# Minibinder design against a Fis family transcriptional regulator

The target was a Fis family transcriptional regulator from Burkholderia sp. 8Y.

Target sequence: MLLPLPIETASKMSLAIHIALAACRREGSGTAYQFNELLRVLYMTLFLQENGFGALPLELYARAEKNLNGCLSRGKQGDHWFIDAETAAVLEQVLRLHDEQLRRITNRDLTAARERLEGFIKSARVSPLPDEVRLAVLEVQANSRPS

Starting binder: DSDRFADAEEEFRRLFDALLRRLDELDESESESEAAENQFLLRRLFRRLQSRAKSGRMDPNEAVTILSALLRASDSGFDLRVMVERALDIMDDD

A model of the two together, with the target as the first chain:
């Protein structure tokens, strides 16, 4: 029998992610750990979507990834682990879908997505998104920035 | 007393008021006893966060962060009562 996640488990996961985003929205409050949690959730949401749970455009995932990597780069250079309002708005769309997923999926669905994430982390790939989607998002950003 | 908490205290109260309004909206289909329990839990969380922030056991920004997260999570489709209980559980594990 394939049952949905227990409500306590799913709600704990949801609250932890919303805390991570809220913390990173306040200067001086966010941590590297919380940023990594947000990246994990971005990719988990994508993998669950690919298994039939949701239909956000791939361009949205690519934009979120690009923006988070920019924030990550600044944090690694000793700046705050801070997420700007534009990036937060994109992530909120992803988190809304992720919360829907948490209410619908089974443990089997969650485990399968986690295994994909672990496989990606161990690989040499820089992103699980198609290169053409990623390059399109990067090209738009490069063209809008003055040199 | 403390100027740093005074600034955070205003934002903290605004977030708490927003959560109370959200709870009222969500309780339209709940029994009166469930609505009363939900309000009691939220006020208990508020007092716990405020006490920890004023005593220095919690960064005032962390207290604001928890309320901000709960307000956002009120749109998650999970029952707000459940989310408030999870926040209380986090503090009880300290």
């Amino acid at each position: 029998m394939l049952l949905p996640l227990p409500i306590e488990t799913a709600s704990k996961m949801s609250l932890a992610i919303h805390i991570a985003l809220a913390a990173c929205r306040r200067e001086g409050s966010g941590t590297a750990y919380q940023f990594n949690e947000l990246l994990r959730v971005l990719y988990m949401t994508l993998f669950l979507q690919e298994n039939g749970f949701g239909a956000l455009p791939l361009e949205l995932y690519a934009r979120a990834e690009k923006n988070l990597n920019g924030c990550l780069s600044r944090g690694k250079q000793g700046d705050h682990w801070f997420i700007d309002a534009e990036t937060a708005a994109v992530l909120e769309q992803v988190l809304r879908l992720h919360d829907e997923q948490l209410r619908r999926i089974t443990n089997r669905d969650l485990t399968a997505a986690r295994e994909r994430l672990e496989g990606f982390i161990k690989s040499a790939r820089v992103s699980p998104l198609p290169d053409e989607v990623r390059l399109a998002v990067l090209e738009v950003q490069a063209n809008s920035r003055p040199s | 007393d403390s100027d740093r908490f005074a600034d955070a205290e205003e934002e903290f109260r605004r977030l708490f008021d927003a959560l109370l309004r959200r709870l009222d909206e969500l309780d339209e289909s709940e029994s009166e006893s469930e609505a009363a329990e939900n309000q009691f839990l939220l006020r208990r969380l508020f007092r716990r966060l405020q006490s920890r922030a004023k005593s220095g056991r919690m960064d005032p920004n962390e207290a604001v962060t928890i309320l901000s997260a709960l307000l956002r999570a009120s749109d998650s489709g999970f029952d707000l009562r459940v989310m408030v209980e999870r926040a209380l559980d986090i503090m009880d594990d300290d």

All structures here were predicted, and every verdict on binding was computed from them rather than measured.

## Helix 3 and the following loop

Round 1 tested F78S in the binder loop after helix 3, where Phe78 lay against target Ile7, Ala10, Ser11, Ser14, Leu102 and Arg103. The mutation severely compromised the predicted affinity, and the starting design remained the current lead. The variant could not be placed reliably on the target. Serine is smaller and more polar than phenylalanine, but the contacts did not establish why it cost so much.

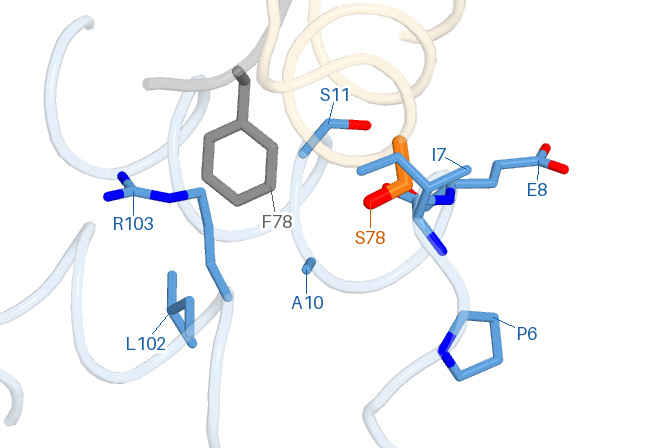
F78S overlaid on the earlier design's pose near target Ile7, Ala10, Ser11, Leu102 and Arg103, with the old side chain gray, the new one orange and target residues blue. Each close-up shows one of several predicted models, with close polar atoms joined by dashes; the text goes by what most predictions agree on, which may be fewer bonds.

Round 2 made A73D in helix 3, where the alanine touched target His18. This binder was expected to bind far less avidly than the current lead and was dropped. No dependable pose emerged, probably because a site suited to a methyl group had too little room for a larger, charged side chain.

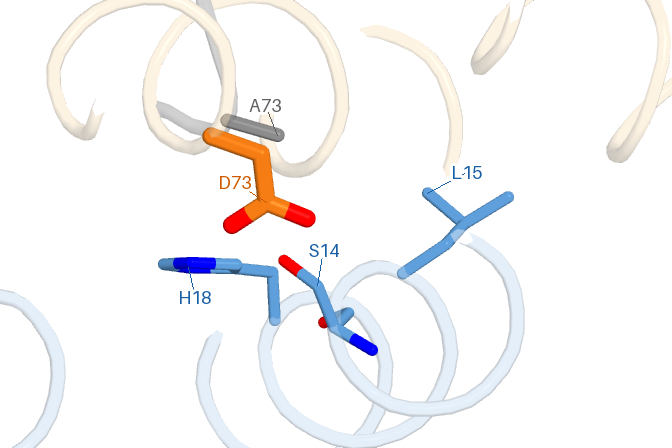
A73D overlaid on the earlier design's pose beside target Ser14, Leu15 and His18.

Round 3 introduced T65V, replacing a helix 3 threonine that rested on target Ala22 and Ala23. Modelled in the complex, the variant was seemingly a stronger binder, and it became the current lead. Val65 kept those contacts and also reached target Arg26, although binder Arg72 now approached the similarly charged target Arg25. Valine has threonine's shape with a methyl in place of the hydroxyl, which likely suited the nonpolar alanine surface.

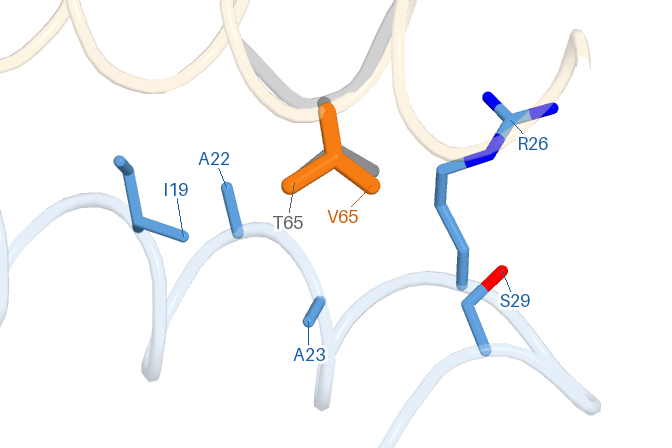
T65V with target Ile19, Ala22, Ala23, Arg26 and Ser29.

Round 4 combined V64P/D93F. Binder Val64 in helix 3 leaned on target Arg26, while Asp93 in helix 4 only grazed target Lys12. With both installed, the binder was predicted to be greatly inferior, and neither was kept. Pro64 still met Arg26, Phe93 found no lasting partner, and binder Arg72 and Ser76 even added interactions with target His18 and Asp99. These contacts did not explain the decline. Proline may have strained the helix, but it was not tested alone.

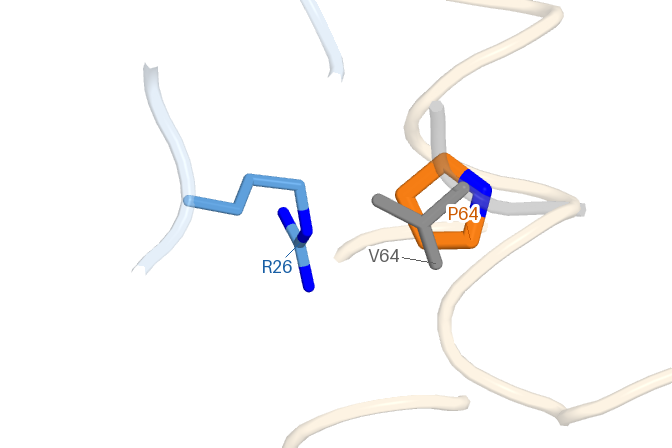
V64P beside target Arg26.

Round 5 made L70A/S76A in helix 3. Binder Leu70 contacted target Leu15, and Ser76 sat against target Asp99 while forming a backbone hydrogen bond with target Arg103. The pair sharply reduced the computed affinity and was discarded. The binding mode became uncertain. Losing the leucine's hydrophobic bulk, the serine's hydroxyl or both could have been responsible.

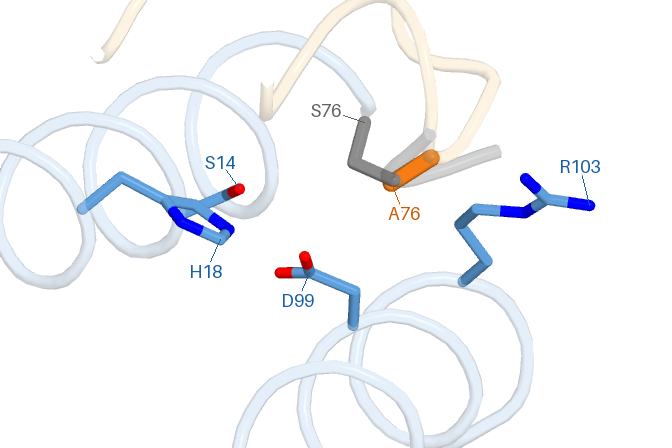
S76A among target Ser14, His18, Asp99 and Arg103.

## Helices 1, 3 and 4

Round 6 tried E11Q/M83Q. Binder Glu11 in helix 1 formed a salt bridge with target Arg26, and Met83 in helix 4 lay across target Ser11, Ser14 and Leu15. The variant was expected to bind less avidly than the current lead and was set aside. Gln11 hydrogen-bonded to Arg26 and Gln83 to Ser11. These neutral bonds may have been poor substitutes for a charge pair and a nonpolar contact, though the two effects could not be separated.

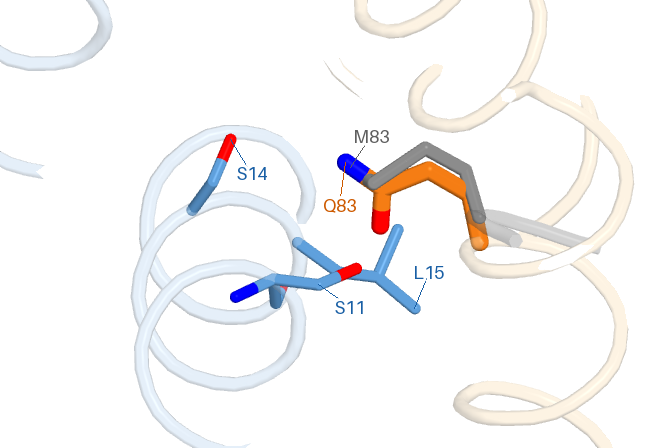
M83Q next to target Ser11, Ser14 and Leu15.

Round 7 tested V65M, changing the binder valine that touched target Ala22, Ala23 and Arg26. In the modelled complex it appeared a much weaker binder, so Val65 stayed. No trustworthy pose was found. Together with the threonine result, this suggested that the site favored a compact nonpolar side chain and could not easily house a long one.

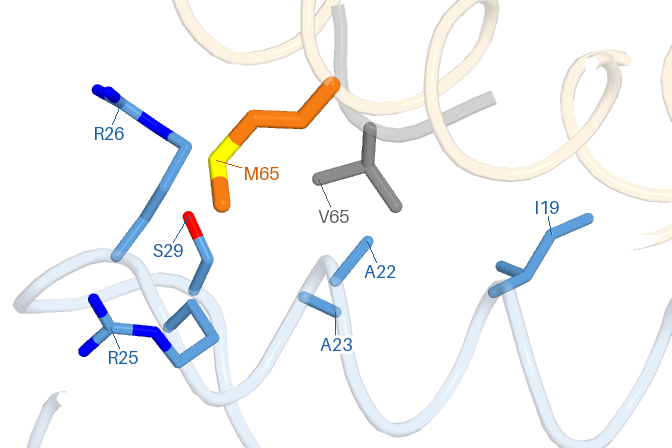
V65M with target Ile19, Ala22, Ala23, Arg25 and Arg26.

Round 8 paired E30V/M83L. Binder Glu30, in a loop, had no persistent target contact, while Met83 covered target Ser11, Ser14 and Leu15. With these mutations the binder was predicted to be superior, and it became the current lead, retaining T65V. Val30 made no stable contact either, and Leu83 touched only Ser11. Elsewhere, binder Asn61 settled against target Arg26, Val65 reached target Ile19, and Arg72 met target His18 while leaving target Arg25. The gain may have reflected better seating of helix 3, but neither mutation could be credited individually.

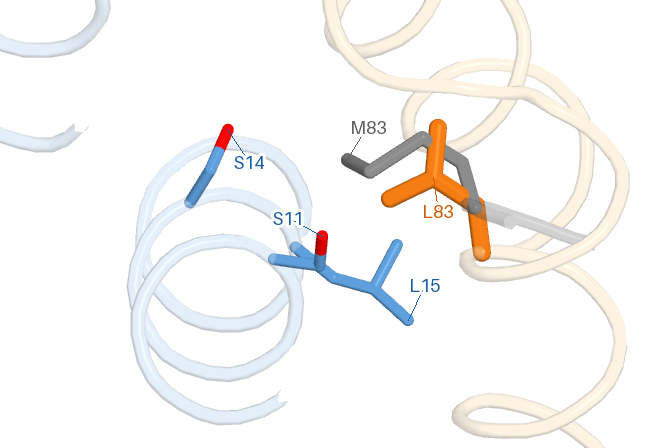
M83L next to target Ser11, Ser14 and Leu15.

## The surface around target His18

Round 9 introduced A73Y/R86A. Binder Ala73 faced target His18, and Arg86 in helix 4 lay along target Lys12. The predicted affinity fell steeply, and the pair was rejected. Tyr73 still touched His18, Ala86 contacted target Ser11 and Lys12, and binder Asp89 also reached Lys12. However, binder Asn61 lost its close fit against target Arg26, Arg72 left His18, and Ser76 lost its hydrogen bond to target Asp99. Helix 3 may have been displaced, although this round alone could not assign the cause.

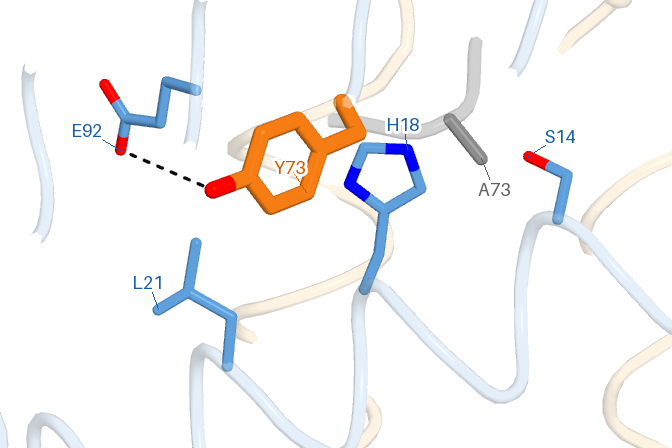
A73Y with target Ser14, His18, Leu21 and Glu92.

Round 10 made A73Y/S74H, changing the binder alanine against target His18 and a neighboring serine with no consistent target contact. This binder was expected to bind far less avidly than the current lead and was not kept. Its placement was unresolved, possibly because adjacent rings crowded helix 3.

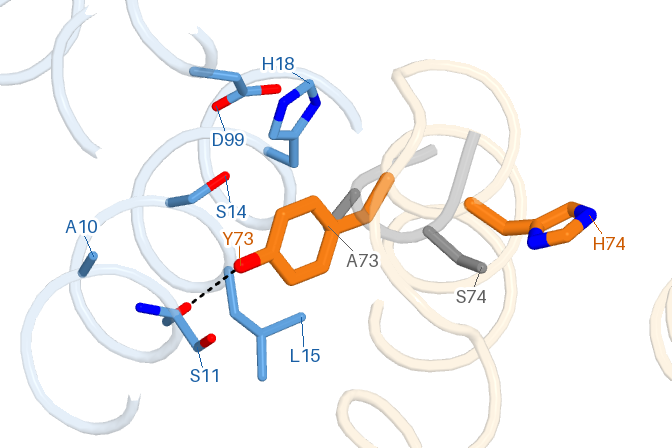
A73Y/S74H near target Ser11, Ser14, Leu15, His18 and Asp99.

Round 11 tested A73Y alone, again replacing the methyl group that met target His18. The modelled variant was seemingly a far weaker binder, and Ala73 was retained. Tyr73 contacted target Ser14, Leu15 and His18 and hydrogen-bonded to Ser14, yet binder Asn61, Arg72 and Ser76 lost the same interactions as in round 9. The ring probably wedged the helix away, so its own new contacts came at its neighbors' expense. This mutation could have accounted for both preceding results.

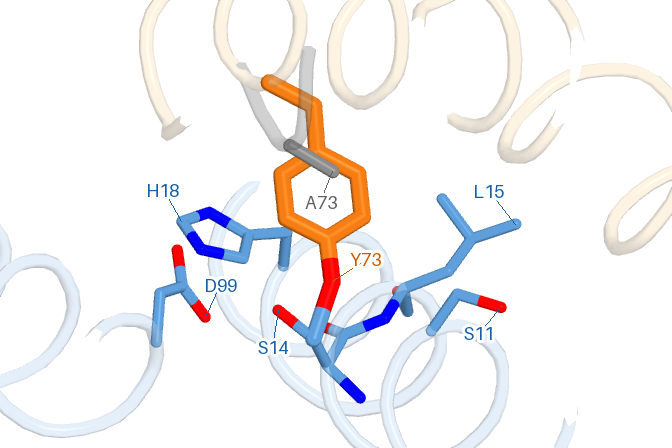
A73Y among target Ser11, Ser14, Leu15, His18 and Asp99.

## Binder position 78 and helix 3

Round 12 combined N61S/F78L. Binder Asn61 in helix 3 lay against target Arg26 and hydrogen-bonded to it, while Phe78 now spanned target Ile7, Ala10, Ser11, Ser14, Asp99 and Arg103. With both installed, the binder was predicted to be markedly inferior and was dropped. Ser61 still touched Arg26 but hydrogen-bonded to target Ser29 instead, and Leu78 kept only Asp99 and Arg103. The lost bond to Arg26 may have mattered, but neither mutation was isolated.

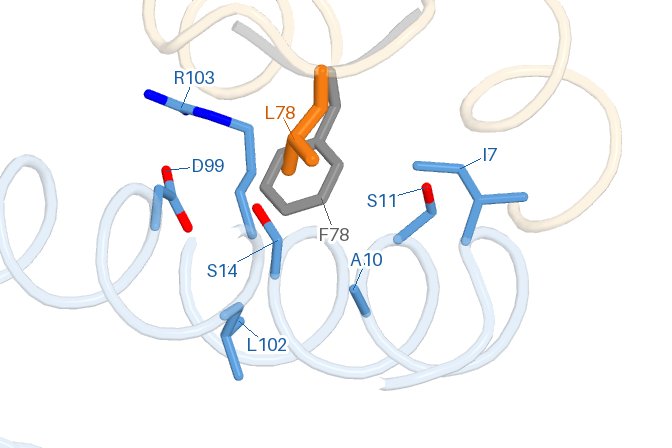
F78L with target Ile7, Ala10, Ser11, Ser14, Asp99 and Arg103.

Round 13 made A73Y/F78G, altering the binder's Ala73 beside target His18 and its Phe78 between target Ile7 and Arg103. The computed affinity was badly compromised, and the current lead stood. No convincing pose was obtained. Tyr73 had been very costly alone and was a sufficient likely cause.

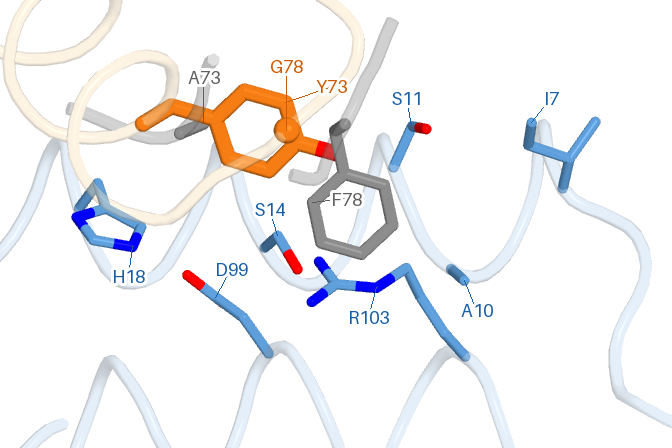
A73Y/F78G near target Ile7, Ser11, Ser14, His18, Asp99 and Arg103.

Round 14 tested F78G alone, removing the binder ring that stretched from target Ile7 to Arg103. The variant was expected to bind about as avidly as the current lead, which it did not replace. Gly78 merely brushed Arg103, and binder Asn61 lost its close fit against target Arg26. The contacts did not explain this tolerance, which showed that the ring was dispensable in this model. Glycine may have allowed a loop shape that serine could not, though F78S was tested in the starting design.

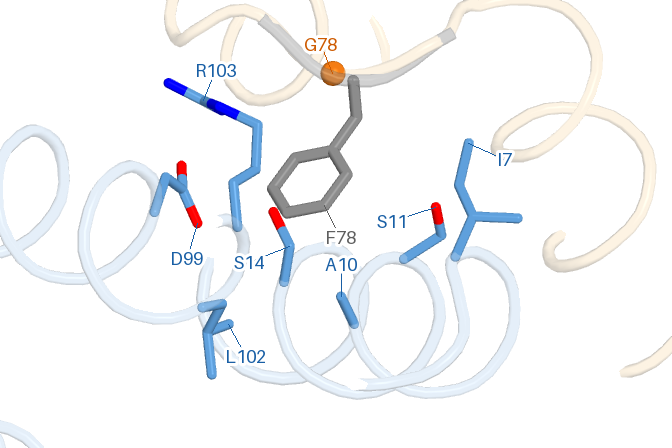
F78G with target Ile7, Ala10, Ser11, Ser14, Leu102 and Arg103.

Round 15 introduced A69E in helix 3, where the alanine nestled against target His18 and Ile19. Modelled with the target, it appeared a much weaker binder and was rejected. The complex had no well-defined pose, plausibly because a long, charged side chain could not fit a close, partly hydrophobic contact.

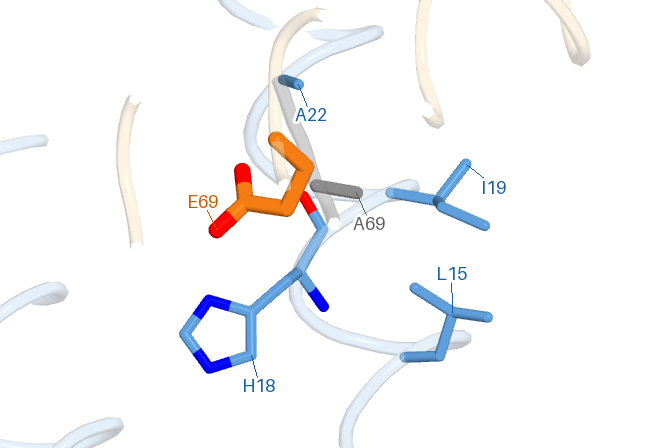
A69E among target Leu15, His18, Ile19 and Ala22.

## The resulting complex

The best design was the round 8 lead, carrying E30V/T65V/M83L. It had a confidently modelled interface and was predicted to bind better than the starting design.

Final binder: DSDRFADAEEEFRRLFDALLRRLDELDESVSESEAAENQFLLRRLFRRLQSRAKSGRMDPNEAVVILSALLRASDSGFDLRVLVERALDIMDDD

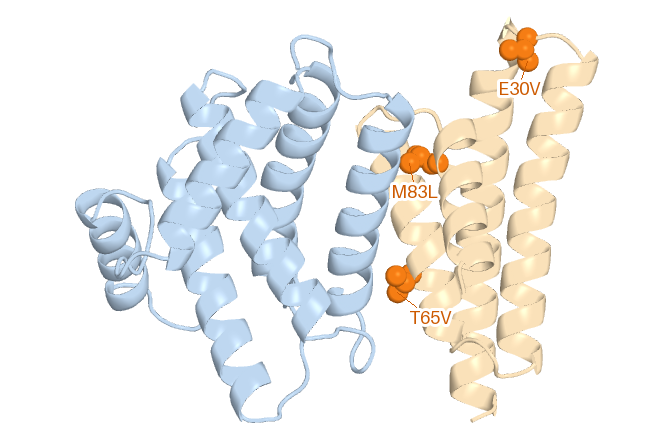
The whole final complex, with the target pale blue, the binder pale orange and the side chains changed by E30V/T65V/M83L as orange spheres.

## What the target wants

The predictions favored a close fit of binder helix 3 along target Leu15, His18, Ile19, Ala22 and Ala23. That meant small alanines at binder positions 69 and 73 and a compact, nonpolar valine at 65. Glutamate at 69, aspartate or tyrosine at 73 and methionine at 65 were all strongly disfavored.

The favored design also held target Arg26 with binder Glu11, Asn61 and Val64, target Leu15 with Leu70, and target Asp99 and Arg103 with Ser76. These residues were changed only in paired mutations, so the case for each was less certain, as was the case for leucine over glutamine at 83. The salt bridge from binder Arg72 to target Glu92 persisted but was never tested directly.

At binder position 78, phenylalanine covered a broad patch, yet glycine was predicted to do about as well, whereas serine fared badly. Overall, the predictions favored preserving the polar partners of target Arg26 and Asp99 while keeping added bulk, charge and proline out of the binding face of helix 3.